# Fitting a nanobody to ribosomal protein L30

A helix that displays both polar and nonpolar groups poses an awkward problem: a binder must cover the greasy patches without stranding charges or hydrogen-bonding groups away from water. The site on bacterial 50S ribosomal protein L30 combined such a helix with a neighbouring, largely hydrophobic strand. All structures and binding effects described here were computed, not measured.

Target sequence: MSTETKENTPKAQSGSTKTPNLKITLVKSLIGSTQRQRRVAESLGLRRINQSSGHFDTPIIQGMIHKIQHLIKVEMV

Starting nanobody: QLQLVESGGGLVQAGGSMRLSCAASRNTSNYYVGWHRQAPGKQRELVAKILGKIPMYADSVKGRFTISRDNTKNTVYLQMNSLKVEDTAVYYCAAGLLYSYEEYWGQGTQVTVSS

This is the structural model for those sequences.
């Protein structure tokens, strides 16, 4: 499944190593968020407002984004 | 079983604008929905997708295209501005359930940008 995805092929690099293709930024305070939402933010590497973290665009990361979508912005890189 | 129908494609001059629609057969609030495109002889590429209320764009279209969602109409839109000849392609709507690799695809709509 993942190996057959159209865009898992690396560019000209010889290895299969990929760089993160999402930049996730915390844009609202975690004050008033549930413990679950805070743990999701922490798992994404987001602790302070305007902190950014790189991630791969996978179904698991997409689910995490959805859970805290009111607190973040996301950019494809 | 989610069904997706694209519409809004056609012929447009370079620099022009066009809006594509993707109508879903049921509510897609638990799906990410995106637009892909494929030019003749090239691989299909992701253009934009929307996850909940968060839009995401490929670098080649950032600033020119806007994806939006109207959950009351089960429809996702792609507003395309400042169109270029290289935007010419068949545009496909795709949707996937969160936490799943399974995707549903429309039949595609042709967008042709003439200079």
């Amino acid at each position: 499944m993942s190996t057959e995805t159209k865009e898992n092929t690396p560019k000209a690099q010889s290895g299969s190593t990929k760089t993160p293709n999402l930049k996730i930024t915390l844009v609202k305070s975690l004050i008033g968020s549930t413990q679950r939402q805070r743990r999701v933010a922490e798992s994404l590497g987001l602790r302070r407002i305007n902190q950014s973290s790189g991630h791969f665009d996978t179904p698991i990361i997409q689910g995490m984004i959805h859970k805290i979508q009111h607190l973040i912005k996301v950019e494809m890189v | 079983q989610l069904q997706l129908v694209e519409s809004g494609g056609g012929l447009v001059q370079a620099g022009g604008s066009m809006r594509l629609s993707c109508a879903a057969s049921r509510n897609t609030s638990n799906y990410y929905v995106g637009w892909h495109r494929q030019a003749p002889g090239k691989q299909r590429e992701l253009v934009a997708k929307i996850l909940g209320k968060i839009p995401m764009y490929a670098d080649s279209v950032k600033g020119r295209f806007t994806i939006s969602r109207d959950n009351t109409k089960n429809t996702v839109y792609l507003q395309m501005n400042s169109l270029k000849v290289e935007d010419t392609a068949v545009y496909y709507c795709a949707a996937g359930l969160l936490y799943s690799y399974e995707e549903y695809w429309g039949q595609g709509t042709q967008v042709t940008v003439s200079s």

Numbering ran sequentially along each chain, without an antibody scheme. The nanobody's CDR2 reached from target Asp57 across the helix to Val74 and Met76 on the strand, while CDR1 and CDR3 met the helix. Each variant was built on the best design so far, called the reference, and every change was in the binder.

## Leu51→Ile

Leu51 in CDR2 lay against Gln62, Ile65 and His66 of the target helix. The binder with isoleucine was predicted to be a far stronger hit and became the reference.

Ile51 kept the same partners, while binder Lys49 gained a hydrogen bond to target Gln62 and binder Tyr99 reached target Lys67. Branching nearer the backbone may have seated the loop better.

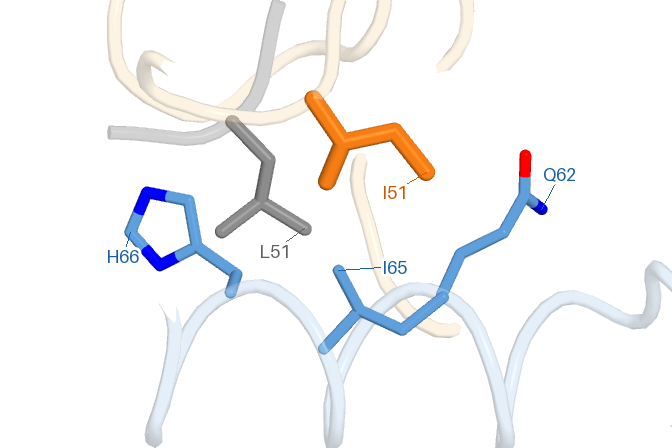
Leu51→Ile, with the old side chain gray, the new one orange, and target Gln62, Ile65 and His66 blue. Each close-up shows one of several predicted models, with close polar atoms joined by dashes; the text follows the consensus of the predictions, so the two can differ.

## Lys49→Arg

Lys49 in CDR2 formed a salt bridge with target Asp57 alongside its bond to Gln62. Given arginine here, the binder was expected to bind less strongly.

The salt bridge survived and binder Leu98 picked up target Gly63, but the hydrogen bond disappeared. The broader guanidinium group probably fitted less well despite its matching charge.

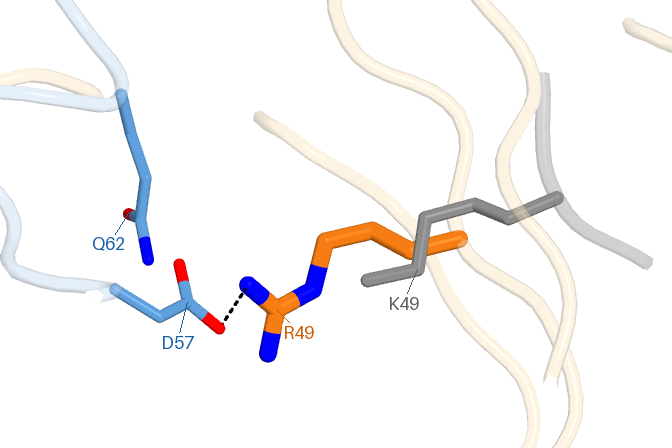
Lys49→Arg beside target Asp57 and Gln62.

## Leu98→His and Glu102→Asn

In CDR3, Leu98 rested on target Gln62 and His66, whereas Glu102 had no consistent partner. Checked in silico, the pair looked like a large downgrade.

The binder could not be placed reliably. Losing leucine's nonpolar surface seemed the likelier cause, though the changes were not separated.

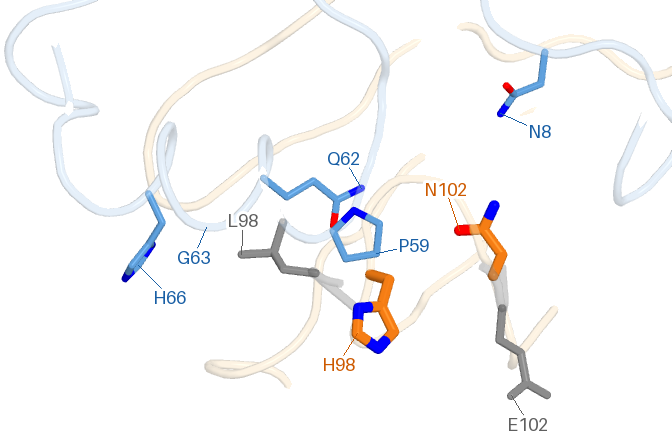
Leu98→His and Glu102→Asn, with target Pro59, Gln62, Gly63 and His66.

## Ser29→Glu and Pro55→Gly

Ser29 in CDR1 grazed target His66, and Pro55 in CDR2 grazed target Val74. With both changes in place, modelled engagement improved, and the pair was carried forward.

Glu29 made a backbone hydrogen bond to His66, while Gly55 remained peripheral. The new bond or a more flexible CDR2 could have helped, but neither change was tested alone.

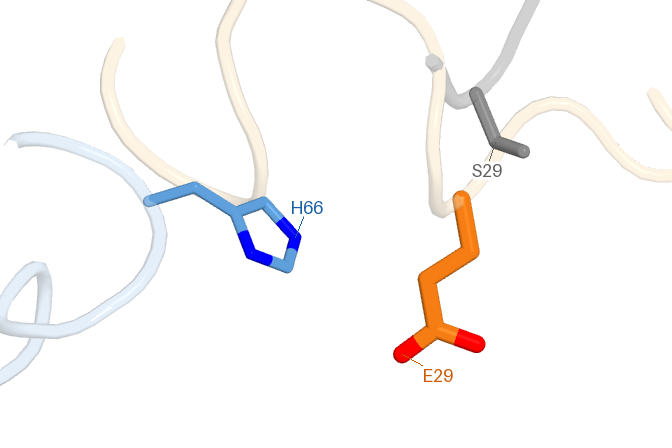
Ser29→Glu beside target His66.

## Tyr32→Ala and Leu98→Asp

Tyr32 in CDR1 and Leu98 both covered target Gln62, with the leucine extending to His66. The double variant badly underperformed the reference in the prediction.

No dependable binding geometry emerged. Removing a ring and introducing a carboxylate where leucine had packed could each have been costly.

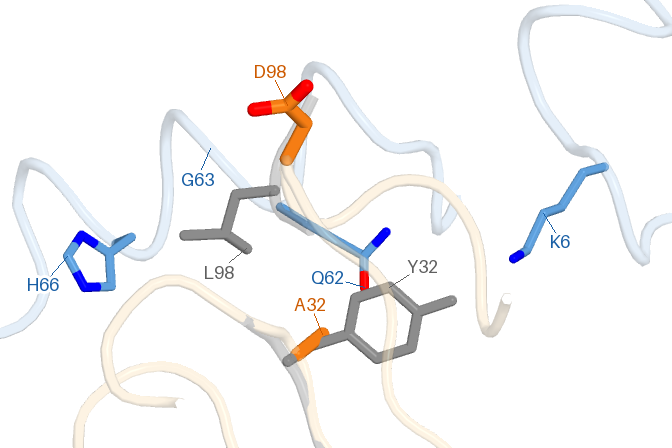
Tyr32→Ala and Leu98→Asp overlaid on the earlier pose, near target Gln62, Gly63 and His66.

## Met56→Tyr

Met56 in CDR2 lay across Val74 and Met76 of the target strand. For tyrosine, the model expected binding to fall sharply.

The complex became too uncertain to assign contacts. Flexible methionine can mould itself to a hydrophobic surface, which a rigid phenol perhaps could not do here.

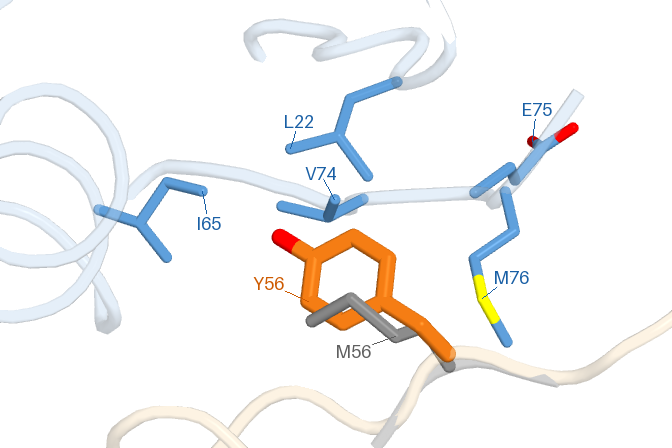
Met56→Tyr overlaid on the earlier pose, among target Leu22, Ile65, Val74 and Met76.

## Tyr99→Thr and Glu103→Pro

Tyr99 in CDR3 spanned target Ile60, Gly63 and Lys67, hydrogen-bonded to that lysine, and shared a main-chain hydrogen bond with Pro59. Binder Glu103 made no lasting contact. This variant was a far weaker computed hit.

Thr99 only brushed Pro59, Pro103 stayed unengaged, and binder Tyr32 came off target Gln62. Threonine was probably too short, although proline may also have distorted the loop.

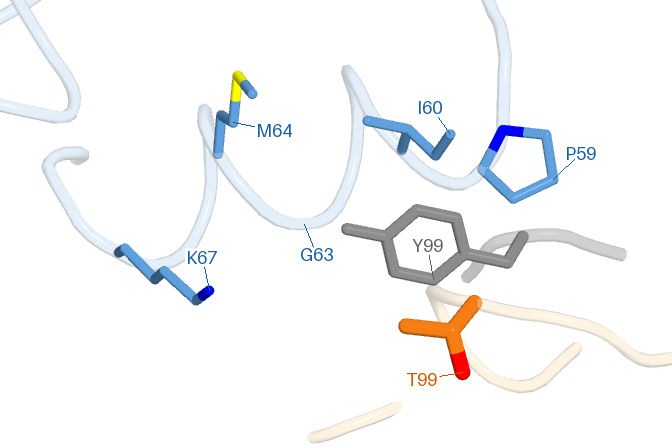
Tyr99→Thr facing target Pro59, Ile60, Gly63 and Lys67.

## Tyr99→Leu

The same tyrosine, stretched along the target helix from Pro59 to Lys67, was changed alone to leucine. So altered, the binder was predicted to bind much less strongly.

Leu99 retained only target Gly63, and binder Lys49 lost its bond to Gln62. Hydrophobicity was apparently insufficient: glycine leaves an open patch on a helix that a flat ring can cover well.

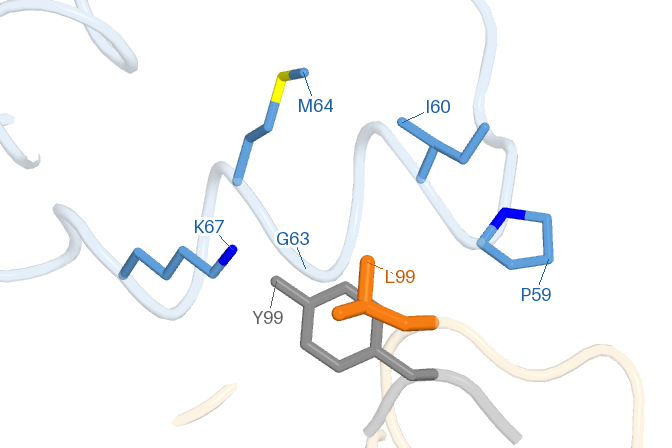
Tyr99→Leu facing target Pro59, Ile60, Gly63 and Lys67.

## Ile51→Leu

Ile51, in contact with target Gln62, Ile65 and His66, was returned to leucine. In silico, this looked like a major downgrade.

The binder shifted, Leu51 missed His66, and the bond from binder Lys49 to Gln62 broke. Isoleucine had now prevailed in two backgrounds, suggesting that shape mattered even at equal size.

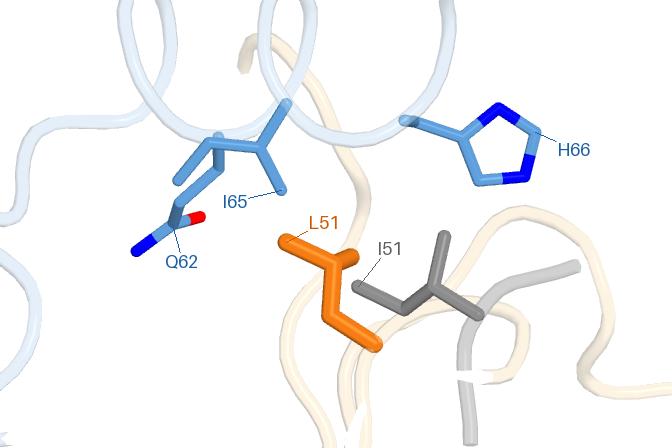
Ile51→Leu against target Gln62, Ile65 and His66.

## Tyr101→Phe

Tyr101 in CDR3 sat against target Pro59. With phenylalanine in place, predicted engagement was far worse than the reference's.

The ring still met Pro59. The hydroxyl seemed to matter, but the contacts did not show why.

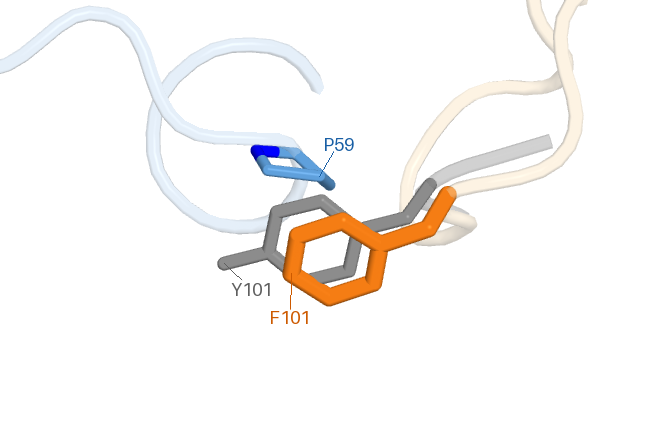
Tyr101→Phe at target Pro59, with the old binder overlaid on the new pose.

## Lys49→His

Histidine replaced the lysine that linked target Asp57 and Gln62. The resulting binder fell far short of the reference in the model.

Its position on the target was unresolved. Being shorter and mostly neutral, histidine probably could not sustain the salt bridge.

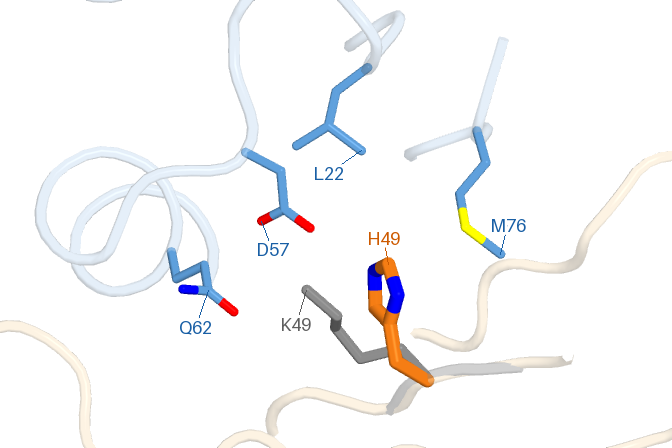
Lys49→His overlaid on the earlier pose, near target Asp57 and Gln62.

## Tyr57→Phe

Binder Tyr57 in CDR2 made only glancing contact with target Met76. For phenylalanine, binding was expected to hold about level, and the reference was kept.

Phe57 was just as marginal, so this hydroxyl apparently contributed little.

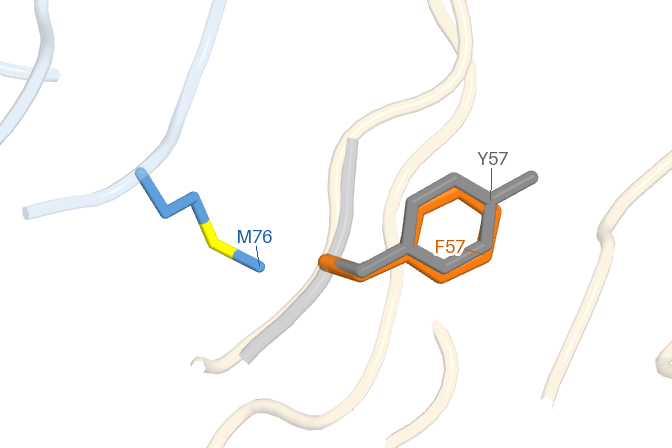
Tyr57→Phe beside target Met76.

## Leu98→Ser

Leu98, lying over target Gln62 and His66, was changed to serine. The variant was modelled as a much weaker hit.

Ser98 kept only Gln62 and the binder moved, costing its Tyr99 the main-chain bond to target Pro59 and the packing against Ile60 and Gly63. Leucine's bulk may therefore have braced its neighbour.

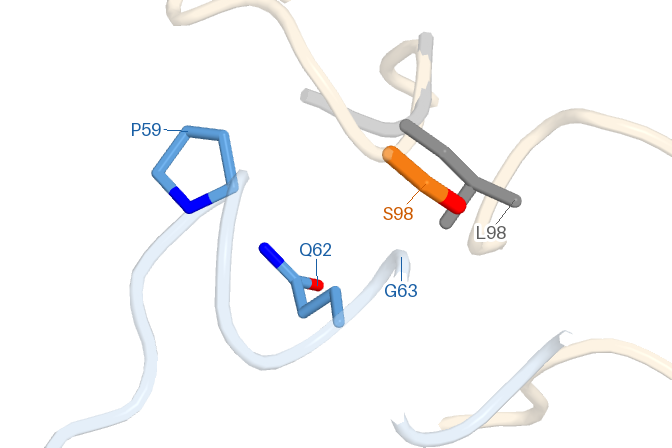
Leu98→Ser near target Pro59, Gln62 and Gly63, with the old binder overlaid on the new pose.

## Gly52→Gln and Tyr99→Lys

Gly52 in CDR2 skimmed target His66 and Gln69, while Tyr99 ran from target Pro59 to Lys67. With both replaced, the nanobody was predicted to bind far less strongly.

No trustworthy arrangement was found. Lysine removed the ring and may have repelled target Lys67, while glutamine may have crowded the helix; their effects could not be separated.

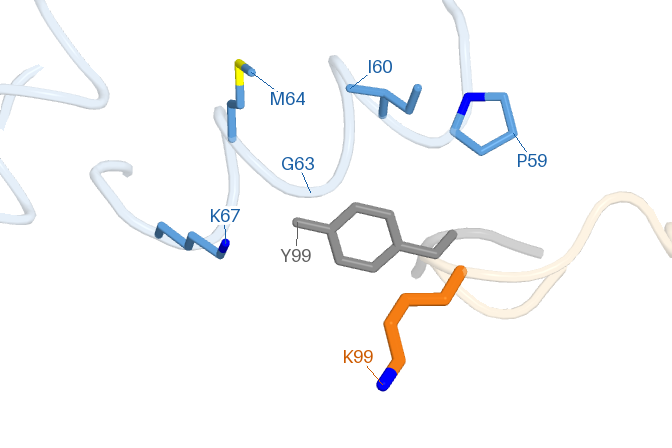
Tyr99→Lys facing target Pro59, Ile60, Gly63 and Lys67.

## Glu29→Tyr

Glu29 held target His66 through a backbone hydrogen bond. Checked computationally, tyrosine looked like a wash, so glutamate stayed.

Tyr29 preserved that bond, leaned on His66 and added a hydrogen bond to target Gln69. These extra contacts perhaps only repaid the cost of ordering and desolvating the side chain.

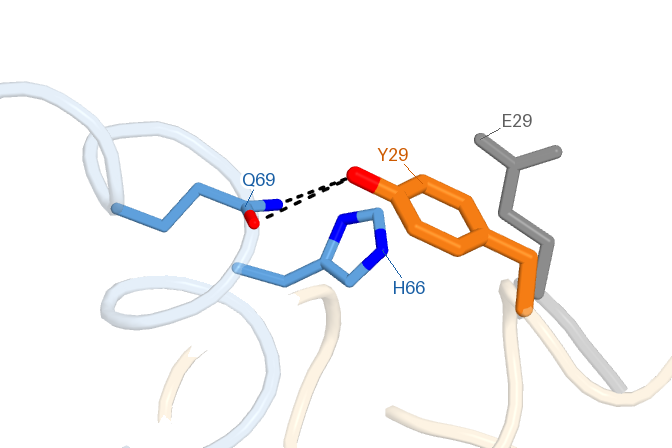
Glu29→Tyr near target His66 and Gln69, with the old binder overlaid on the new pose.

## Tyr32→Trp

Tyr32 presented its ring to target Gln62. With tryptophan in place, the target was engaged better in the model, and this variant became the reference.

Trp32 kept the same partner, plausibly covering it more fully with its larger ring. Binder Lys49 lost its hydrogen bond to Gln62, so that bond appeared dispensable, at least alongside tryptophan.

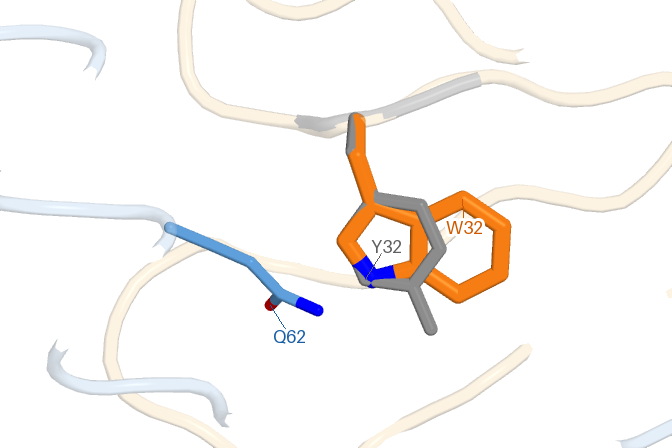
Tyr32→Trp at target Gln62, with the old binder overlaid on the new pose.

## Ser100→Val

Ser100 in CDR3 scarcely reached target Pro59. The binder with valine was predicted to trail the reference by a wide margin.

Val100 touched Pro59 just as lightly, leaving the result unexplained by contacts. A branched residue may have strained the loop between its two tyrosines.

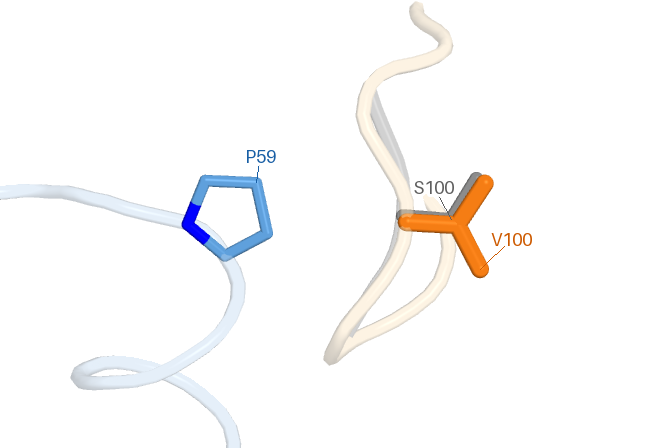
Ser100→Val beside target Pro59.

## Ile51→Glu

Ile51 nestled among target Gln62, Ile65 and His66. For glutamate, the model expected a steep fall in binding.

The binder no longer adopted a well-defined position. Burying a carboxylate against nonpolar Ile65 would probably carry a heavy desolvation cost.

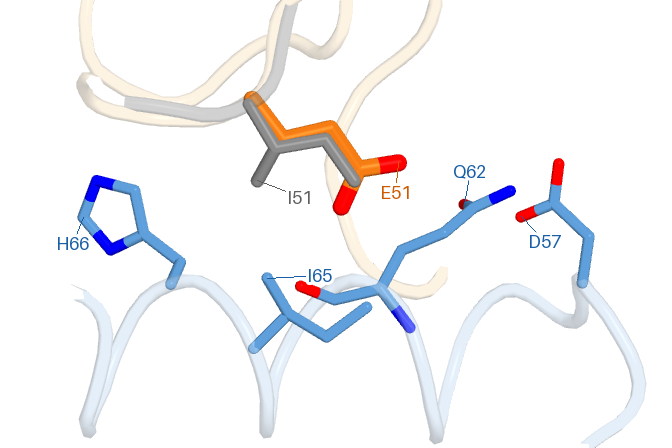
Ile51→Glu overlaid on the earlier pose, near target Gln62, Ile65 and His66.

## Tyr99→Val

Tyr99 retained its contacts with target Pro59, Ile60, Gly63 and Lys67, and now also hydrogen-bonded to the Gly63 backbone. The valine variant was a far weaker predicted hit.

Val99 merely skirted Pro59 and Gly63. Like threonine and leucine, it presumably lacked the reach and flat face of tyrosine.

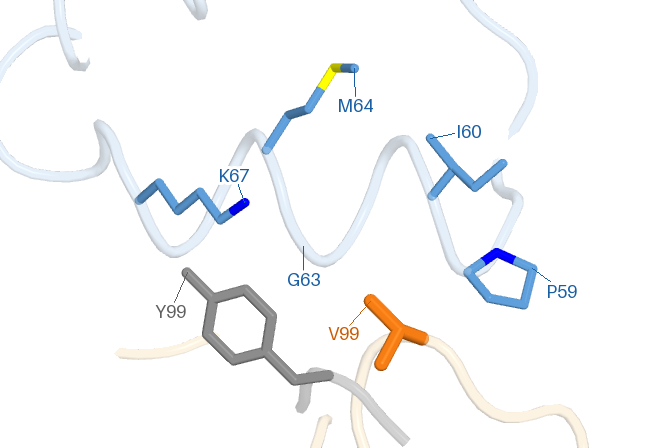
Tyr99→Val facing target Pro59, Ile60, Gly63 and Lys67.

## Ser29→Glu, Tyr32→Trp, Leu51→Ile and Pro55→Gly together

The best design overall was the Tyr32→Trp variant, which inherited Ile51, Glu29 and Gly55. Its predicted binding was far better than the starting nanobody's, and its interface was modelled with confidence.

Final sequence: QLQLVESGGGLVQAGGSMRLSCAASRNTENYWVGWHRQAPGKQRELVAKIIGKIGMYADSVKGRFTISRDNTKNTVYLQMNSLKVEDTAVYYCAAGLLYSYEEYWGQGTQVTVSS

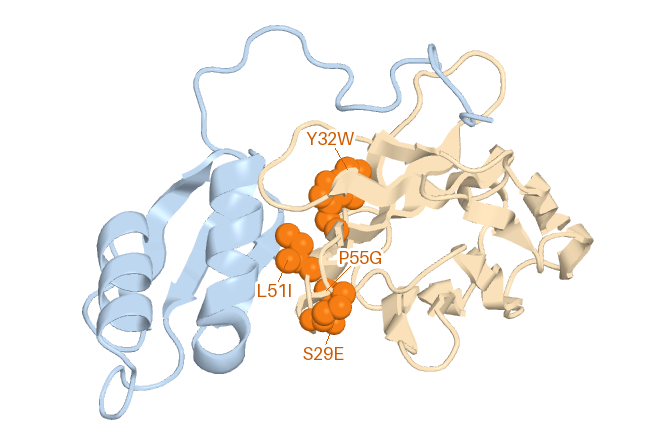
The final complex, with the target pale blue, the binder pale orange, and side chains differing from the start as orange spheres.

## What the target wanted from a binder

Along the helix, the predictions favored closely fitted packing: binder Ile51 against target Gln62, Ile65 and His66, Leu98 over Gln62 and His66, and a broad ring, Trp32, on Gln62. They also favored tyrosines at binder positions 99 and 101, the first covering target Gly63 and bonding to Lys67, the second resting on Pro59.

Lysine was the preferred residue at binder position 49, opposite target Asp57, and methionine beat tyrosine at 56, over target Val74 and Met76. Binder Leu46 and Ile54 also covered the strand, the Lys53 contact with target Gln69 was a backbone hydrogen bond, and framework Arg44 and Trp105 met target Pro10, though none of these was varied.

Binder positions 29 and 57 tolerated the aromatic replacements tried. The predictions argued against non-aromatic residues at 99, polar ones at 51 or 98, and valine at 100. Even leucine at 51, arginine at 49 and phenylalanine at 101 lowered computed binding, so chemical similarity was a poor guide to a safe change at the core of this interface.